The binder covers a long, mostly helical face of a bacterial tetratrico peptide repeat group 5 domain-containing protein. Two exposed tryptophans lie along this face, beside a hydrophobic loop and a rim of charged side chains. The binder is a 79-residue, three-helix minibinder.

Target sequence: MLVERKLGYWAEQTEIQARIVAAWSSYAEGRKDEALAAMRAAADREDQTEKHAVVPGPLMPARELYGDMLIEAGRPSQALPQYEASIGKEPNRFRGLYGAALAAERSGDRARARVHYEKLASVTSGSPGSWAELKRVRDQIASR

Starting design: SDADEAAEELQEIMEDLFEAIIKFYKKVPPSKKDLKKLRKALKKLGKFIKKVLDEGLAEAIEDKFDDSANFNEIIAQLL

Predicted complex (target, then binder):
């Protein structure tokens, strides 16, 4: 049944999300290498899921969160391709786009960072600026 | 009815999950307390989905589940 396949997809997504939370718990406990390996595995597992056409994307995209952990670990050049892969699946998601911009910036690639920040500005036009990330986007655009 | 009870249970699960996801994204790295709450909320949802599939209630709650999943996607874009 189609509806049972939708729920099966969400059951798998729930398991992947639990593994994400476990990886971030390991990271918080100081087991950084173990946590990064677990995040990569969760992201790879999520890549193998088949998104039903009418079902929304994952609750917390694993590839994006792997990028976040790489940023926290001080590895922005490794984080950038993770965010860009996530953007390929979730092209309008603010946090993925912002992560790519930040990762490029911290990797010293100012031209690539500006490309991503300008893309963010175009997709968030008229949105309230209540988040520090939105302020950073606006500041980067205004400085030019 | 069983379908009405399942729909109410799903609503409560999704509300708890929603709050936990918002707190998870508020800070990087997330706090241990927030990680624990999120893990619990995800476990509840996983168990609920299995129960609904095992009991043949999937079609009865499909619209409520779709509404909750779509709303969660919208909120995730705002975070």
């Amino acid at each position: 049944m189609l509806v049972e396949r939708k729920l099966g997809y969400w059951a798998e997504q729930t398991e992947i999300q639990a593994r994400i939370v476990a990886a971030w718990s390991s990271y918080a406990e100081g087991r950084k290498d173990e946590a990064l390996a677990a995040m990569r595995a969760a992201a790879d597992r999520e890549d193998q899921t088949e998104k039903h056409a009418v079902v929304p994307g994952p609750l917390m995209p694993a590839r994006e969160l792997y990028g976040d952990m790489l940023i926290e670990a001080g590895r922005p050049s490794q984080a950038l391709p993770q965010y860009e892969a996530s953007i390929g699946k979730e092209p309008n998601r603010f946090r993925g786009l912002y992560g790519a911009a930040l990762a490029a910036e911290r990797s010293g690639d100012r031209a690539r960072a500006r490309v991503h920040y300008e893309k963010l500005a175009s997709v968030t036009s008229g949105s309230p600026g209540s988040w520090a990330e939105l302020k950073r986007v606006r500041d980067q655009i205004a400085s030019r | 009815s069983d379908a009405d009870e399942a729909a109410e249970e799903l609503q409560e699960i999704m509300e708890d999950l929603f709050e936990a996801i918002i707190k998870f994204y508020k800070k990087v790295p997330p706090s241990k307390k927030d990680l624990k709450k999120l893990r619990k909320a995800l476990k509840k949802l996983g168990k609920f989905i299995k129960k609904v599939l095992d009991e043949g209630l999937a079609e009865a709650i499909e619209d409520k589940f779709d509404d909750s999943a779509n709303f969660n996607e919208i909120i995730a874009q705002l975070l």

Every structure here, and every gain, loss or lack of effect, is estimated by computation rather than measured. Each variant is built on the working design, the best one so far, and compared with it. Changes always refer to binder residues.

## Positions 25 and 62

Tyr25→Phe/Glu62→Ala is predicted to be deleterious. In helix 1, Phe25 keeps the tyrosine's packing against target Met60, Leu65 and Arg95, but has no hydroxyl to hydrogen-bond with Arg93. In helix 3, Ala62 still touches target Val3 but gives up the salt bridge to Lys6. Either lost polar contact could be responsible.

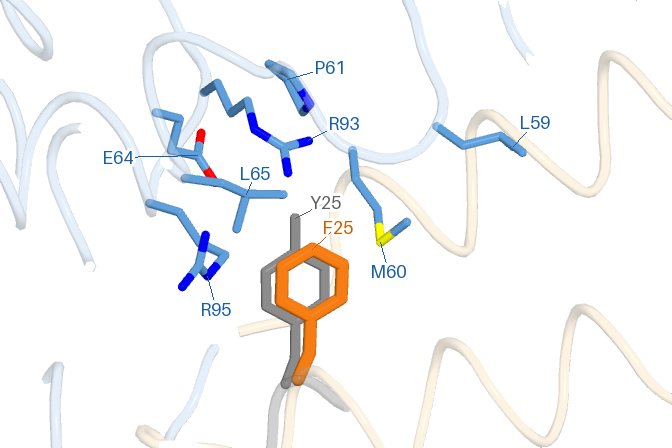
Tyr25→Phe near target Met60, Leu65, Arg93 and Arg95, with the old side chain gray, the new one orange and target residues blue. Here and below, any dashes link polar atoms that lie close in one sampled model; some don't hold up in repeat predictions, and the text doesn't count them.

## Positions 49, 58 and 70

With Ile49→Lys/Ala58→Met/Asn70→Arg, predicted affinity is much lower. Ile49, in helix 2, lies against target Leu7, Trp10 and Ala11, whereas lysine reaches only Ala11. Met58 moves from target Val3 to Leu7, Arg70 finds no lasting partner, and the binder shifts. Putting a charge on a hydrophobic patch is a likely cause, though it isn't tested alone.

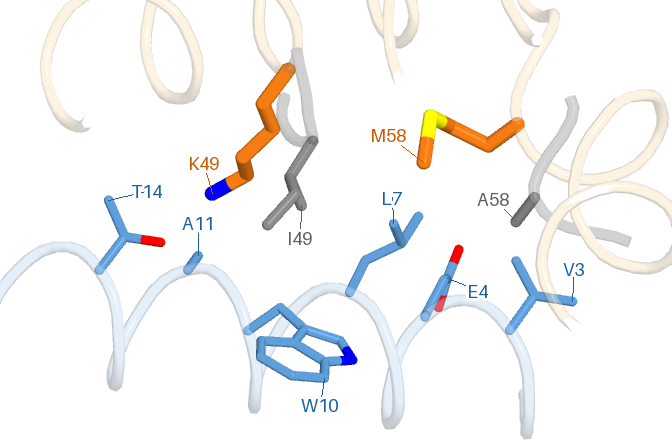
Ile49→Lys and Ala58→Met beside target Val3, Leu7, Trp10 and Ala11.

## Positions 25 and 77

Tyr25→Lys/Gln77→Glu gives lower predicted affinity. Lys25 forms a salt bridge with target Glu64 and still touches Leu65, but loses the packing on Met60 and Arg95. It also puts a positive charge beside target Arg93, formerly a hydrogen-bond partner. Position 77 has little contact either way, so the salt bridge seems a poor trade for the tyrosine.

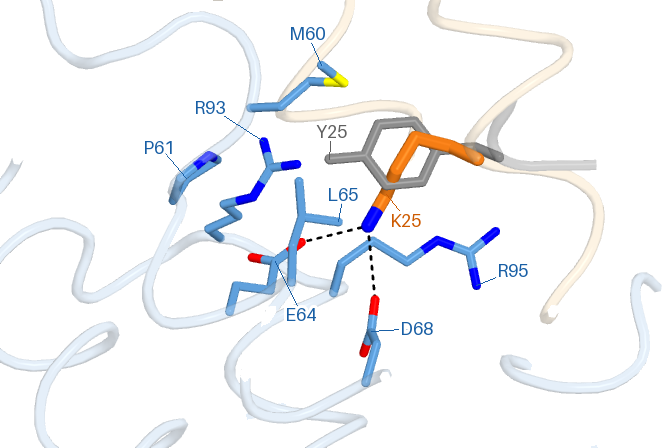
Tyr25→Lys among target Met60, Glu64, Leu65, Arg93 and Arg95.

## Positions 53 and 73

Leu53→Asp/Glu73→Lys is predicted to be beneficial, and both changes enter the working design. Glu73, in helix 3, sits unfavorably close to target Glu90. Lysine turns that into a salt bridge, keeps the packing on target Pro56 and adds a hydrogen bond to its backbone. Asp53 retains target Leu7 but loses Glu4. The charge reversal is the more plausible source of the gain.

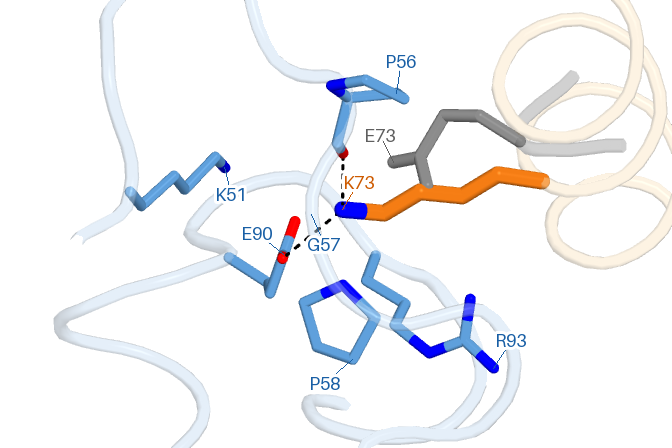
Glu73→Lys near target Pro56 and Glu90.

## Positions 17, 24 and 53

Predicted affinity is far lower for Leu17→Asn/Phe24→Leu/Asp53→Ser. Phe24, in helix 1, rests on target Met60 and Leu65, and the smaller leucine holds neither. Asn17 loses a marginal contact with target Leu59, and Ser53 loses Leu7. The binder shifts, and its Tyr25 no longer bonds to target Arg93. Hydrophobicity alone may not be enough at position 24.

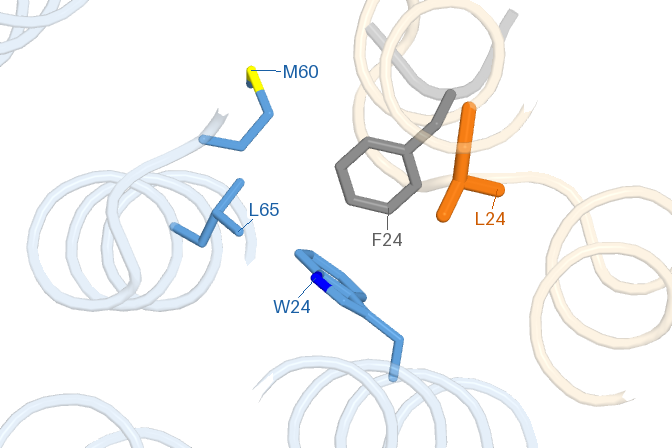
Phe24→Leu beside target Trp24, Met60 and Leu65.

## Positions 28, 39 and 65

For Val28→Met/Arg39→Glu/Phe65→Met, predicted affinity is higher, and all three are carried forward. In the loop after helix 1, Val28 touches target Glu72, while the longer methionine lies against Trp24 and Asp68. Position 39 only grazes target Val21, before and after. Met65 keeps target Trp10 but loses Leu7. A flexible nonpolar chain suits an exposed indole, so Met28 may be what helps.

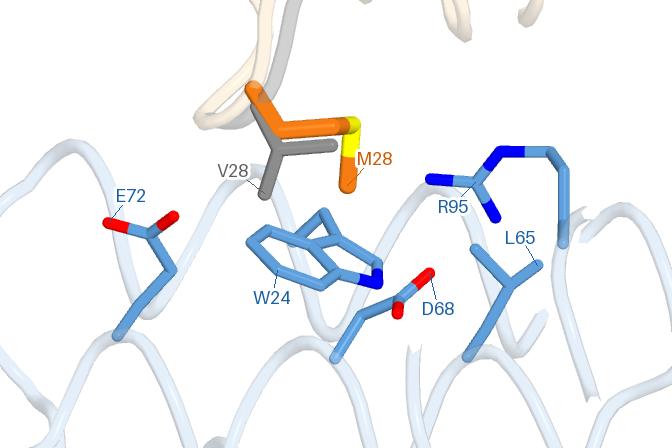
Val28→Met near target Trp24, Asp68 and Glu72.

## Positions 30 and 39

Pro30→His/Glu39→Ile is predicted to be deleterious. His30 stays on target Trp24 and adds hydrogen bonds to Asp68 and Glu72, while Ile39 packs against Val21. However, binder Met28 leaves target Trp24, and binder Phe24 leaves Met60. Perhaps the rigid proline holds the loop in a shape that its neighbors need, and new hydrogen bonds don't compensate.

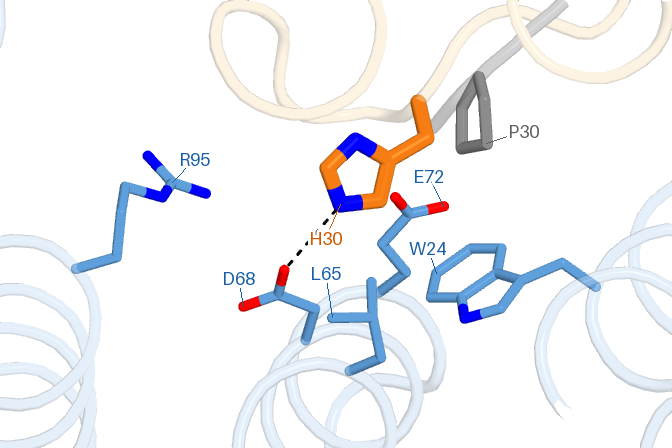
Pro30→His near target Trp24, Asp68 and Glu72.

## Positions 24 and 32

Phe24→Ser/Lys32→Arg yields lower predicted affinity. Serine is too small and polar to replace the ring's contacts with target Trp24, Met60 and Leu65. Arg32, at the start of helix 2, keeps the packing on target Ala28 and Glu29 and adds a hydrogen bond to the Ala28 backbone. The binder shifts, and its Tyr25 again loses target Arg93. The missing ring is the likelier cause.

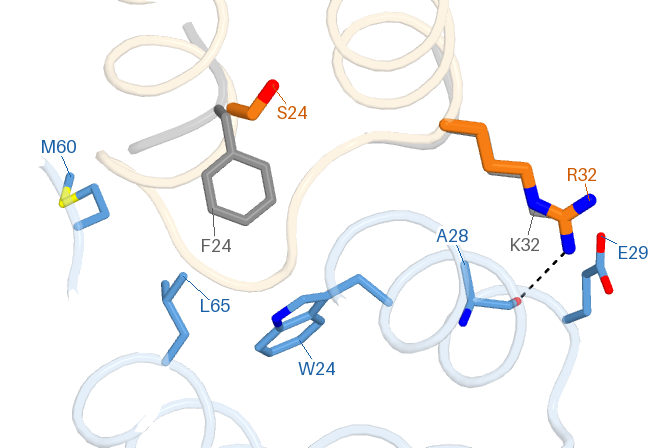
Lys32→Arg and Phe24→Ser with target Trp24, Ala28, Glu29, Met60 and Leu65.

## Positions 30, 65 and 79

Pro30→Glu/Met65→Asn/Leu79→Met is predicted to be strongly deleterious. The variant can't be placed on the target reliably, so its contacts are unknown. Beforehand, Pro30 covers target Trp24, Met65 covers Trp10, and the terminal Leu79 just brushes Trp131. Offering polar side chains to both Trp24 and Trp10 could weaken the two ends of the interface at once.

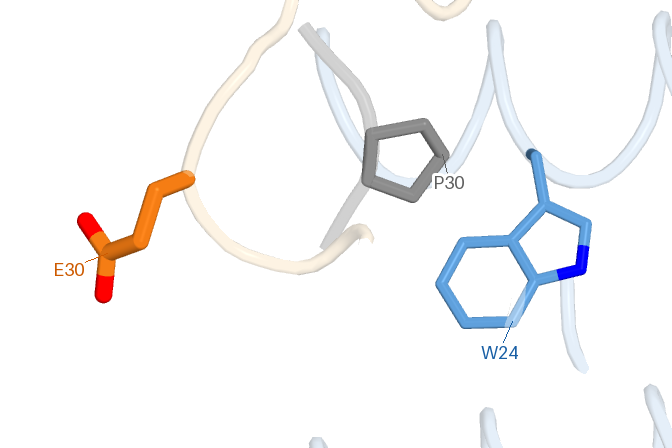
Pro30→Glu beside target Trp24, with the variant laid onto the earlier design's pose.

## Position 61

Ile61→Val is predicted to be neutral, so the working design keeps isoleucine. This helix 3 residue only skims target Leu7, and valine makes no lasting contact. Binder Asn72 and Lys73 also lose some packing, but the missing methylene appears to matter little.

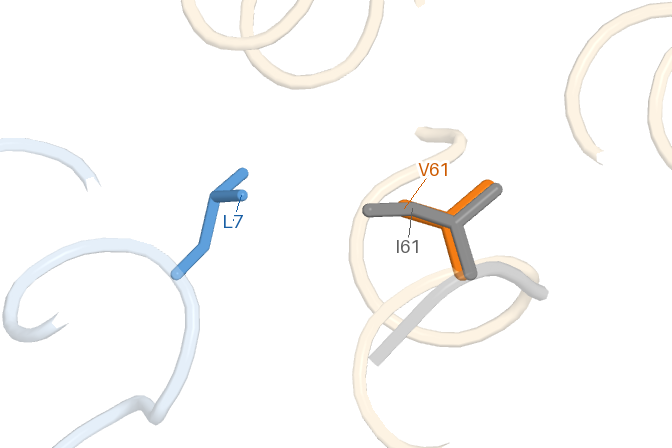
Ile61→Val beside target Leu7.

## Positions 24, 29 and 73

Predicted affinity is lower with Phe24→Ser/Pro29→Leu/Lys73→Thr. Ser24 again loses the ring's contacts, and Thr73 reaches neither target Pro56 nor Glu90. Leu29 extends the loop's packing from target Glu72 to Trp24 and Tyr27, but binder Met28 comes off Trp24 and binder Tyr25 loses Arg93. These losses probably outweigh the leucine's added surface.

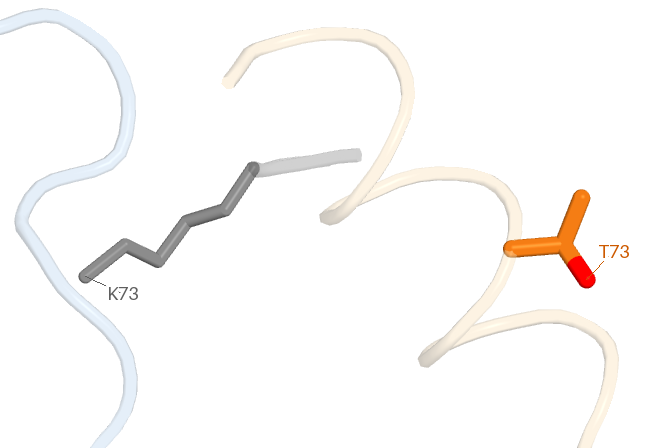
Lys73→Thr, with the old binder laid onto the new pose and no target residue near enough to draw.

## Positions 66 and 79

Asp66→Glu/Leu79→Ile leaves predicted affinity about the same and isn't kept. Asp66, in helix 3, has a salt bridge to target Lys6 and a hydrogen bond to Trp10, and glutamate holds neither. Binder Asp63 loses Lys6 too, while position 79 swaps a faint contact with target Trp131 for one with Arg95. These polar contacts seem to contribute little, perhaps because water competes for them.

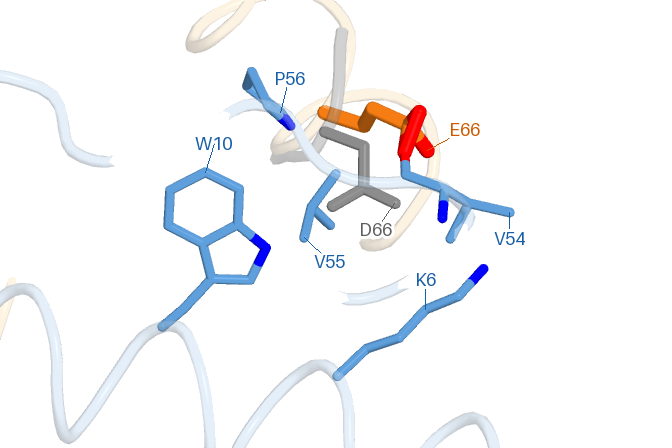
Asp66→Glu near target Lys6 and Trp10.

## Position 46

The predicted effect of Gly46→Ala is neutral, and glycine stays. Both residues make only slight contact with target Thr14 from helix 2. Alanine generally favors a helix, but here it adds no packing, and a few binder contacts with target Val3 and Leu7 disappear.

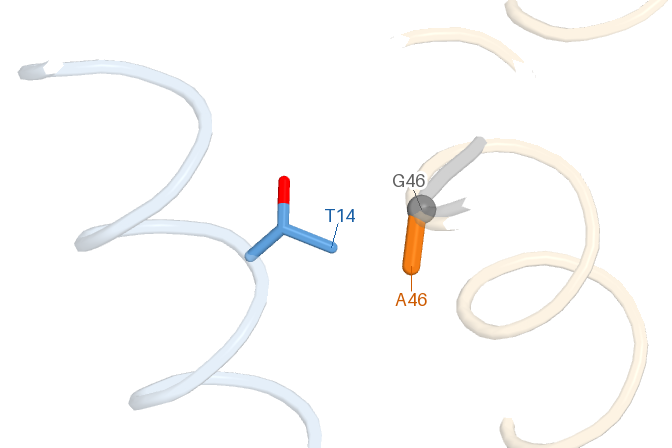
Gly46→Ala beside target Thr14.

## Position 45

Leu45→Glu is predicted to be beneficial and joins the working design. From helix 2, leucine simply packs on target Thr14. Glutamate packs on both Trp10 and Thr14 and hydrogen-bonds to each, a good chemical match for an indole NH and a hydroxyl. The binder also shifts: its Leu10 reaches target Trp10, its Pro29 reaches Trp24, and its Tyr25 bonds to the Leu59 backbone. This single change earns the credit, though part of the gain may come through that repositioning.

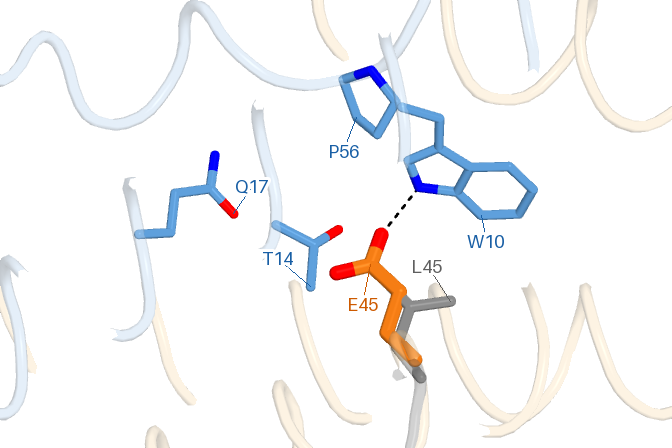
Leu45→Glu near target Trp10, Thr14 and Gln17.

## Positions 25, 28 and 30

Tyr25→Met/Met28→Tyr/Pro30→Tyr gives much lower predicted affinity. Met25 loses the hydrogen bonds to target Leu59 and Arg93 and the packing on Leu65 and Arg95. Both new tyrosines touch target Trp24, and Tyr28 bonds to Glu72, but the binder adopts a different pose. Losing Tyr25 and crowding the loop could each contribute.

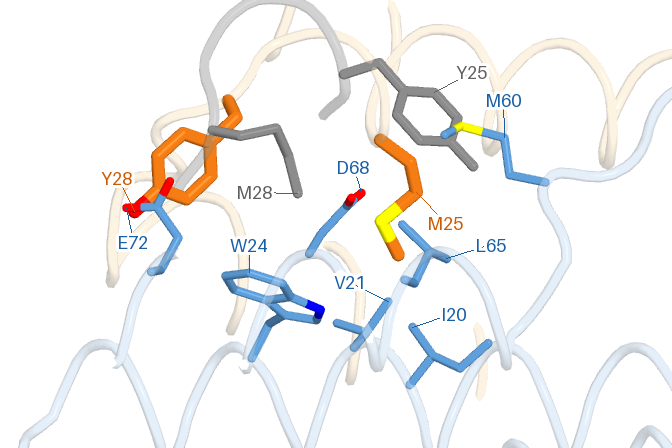
Tyr25→Met and Met28→Tyr with target Trp24, Met60, Leu65 and Glu72.

## Positions 26, 35 and 62

The combination Lys26→His/Leu35→Tyr/Glu62→Arg is predicted to be highly deleterious. No dependable binding mode emerges, so only the old contacts offer clues. Lys26 has no regular partner. Leu35, in helix 2, sits against target Trp24, where tyrosine may be too bulky, and Arg62 would replace a salt bridge to target Lys6 with a like charge.

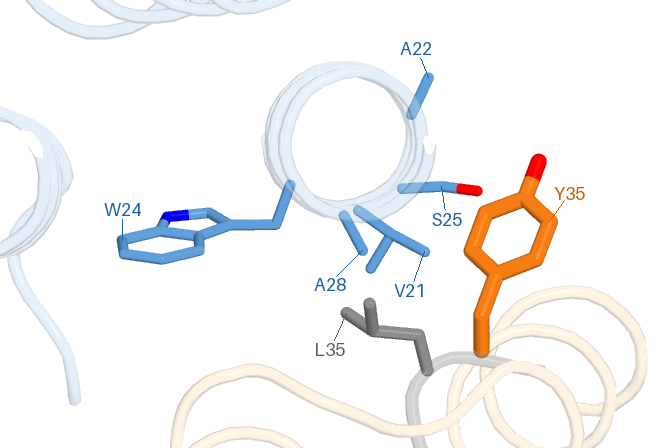
Leu35→Tyr near target Val21, Trp24 and Ser25.

## Positions 30 and 35

With Pro30→Ala/Leu35→Ala, predicted affinity is far lower. Both original residues pack on target Trp24, but Ala30 hardly reaches it and Ala35 touches Ser25 instead. The binder shifts, and its Ile21 leaves target Leu59 and Met60. Enclosing Trp24 therefore seems to help position the rest of the interface.

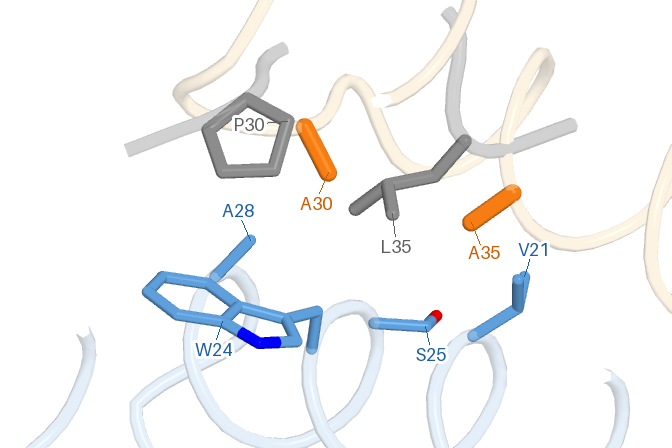
Leu35→Ala and Pro30→Ala near target Val21, Trp24, Ser25 and Ala28.

## What this target wants

The best design overall is the Leu45→Glu variant, which carries Val28→Met/Arg39→Glu/Leu45→Glu/Leu53→Asp/Phe65→Met/Glu73→Lys relative to the start. Its predicted affinity is much higher than the starting design's, and its interface is modelled with confidence.

Final design: SDADEAAEELQEIMEDLFEAIIKFYKKMPPSKKDLKKLEKALKKEGKFIKKVDDEGLAEAIEDKMDDSANFNKIIAQLL

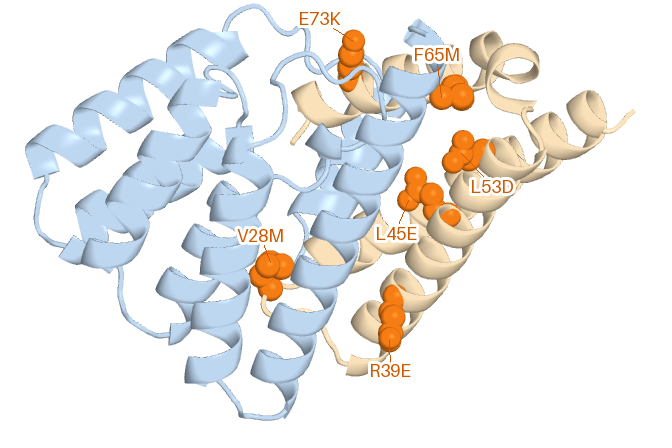
The whole final complex, with the target pale blue, the binder pale orange and side chains that differ from the start as orange spheres.

The predictions favor a nonpolar cradle for target Trp24, built from binder Phe24, Met28, Pro29, Pro30 and Leu35. Next to it, binder Ile21, Phe24 and Leu38 cover target Met60. Position 25 is best served by tyrosine, whose ring packs while the residue hydrogen-bonds to target Arg93 and the Leu59 backbone. At the other end, target Leu7 and Trp10 suit hydrophobic partners such as binder Ile49 and Met65.

Polar residues are favored where they meet a complementary group: binder Glu45 at target Trp10 and Thr14, Lys73 at Glu90 and Pro56, and probably Glu62 at Lys6. Small changes at binder positions 46, 61, 66 and 79 make little predicted difference.

The predictions argue against shrinking Phe24, replacing Tyr25 or Pro30, resizing Leu35, putting a charge at position 49, or placing like charges near target Lys6, Glu90 and Arg93. Those warnings come from combined changes, so each is an inference. Above all, the predictions favor adding polar contacts only while the hydrophobic packing stays intact.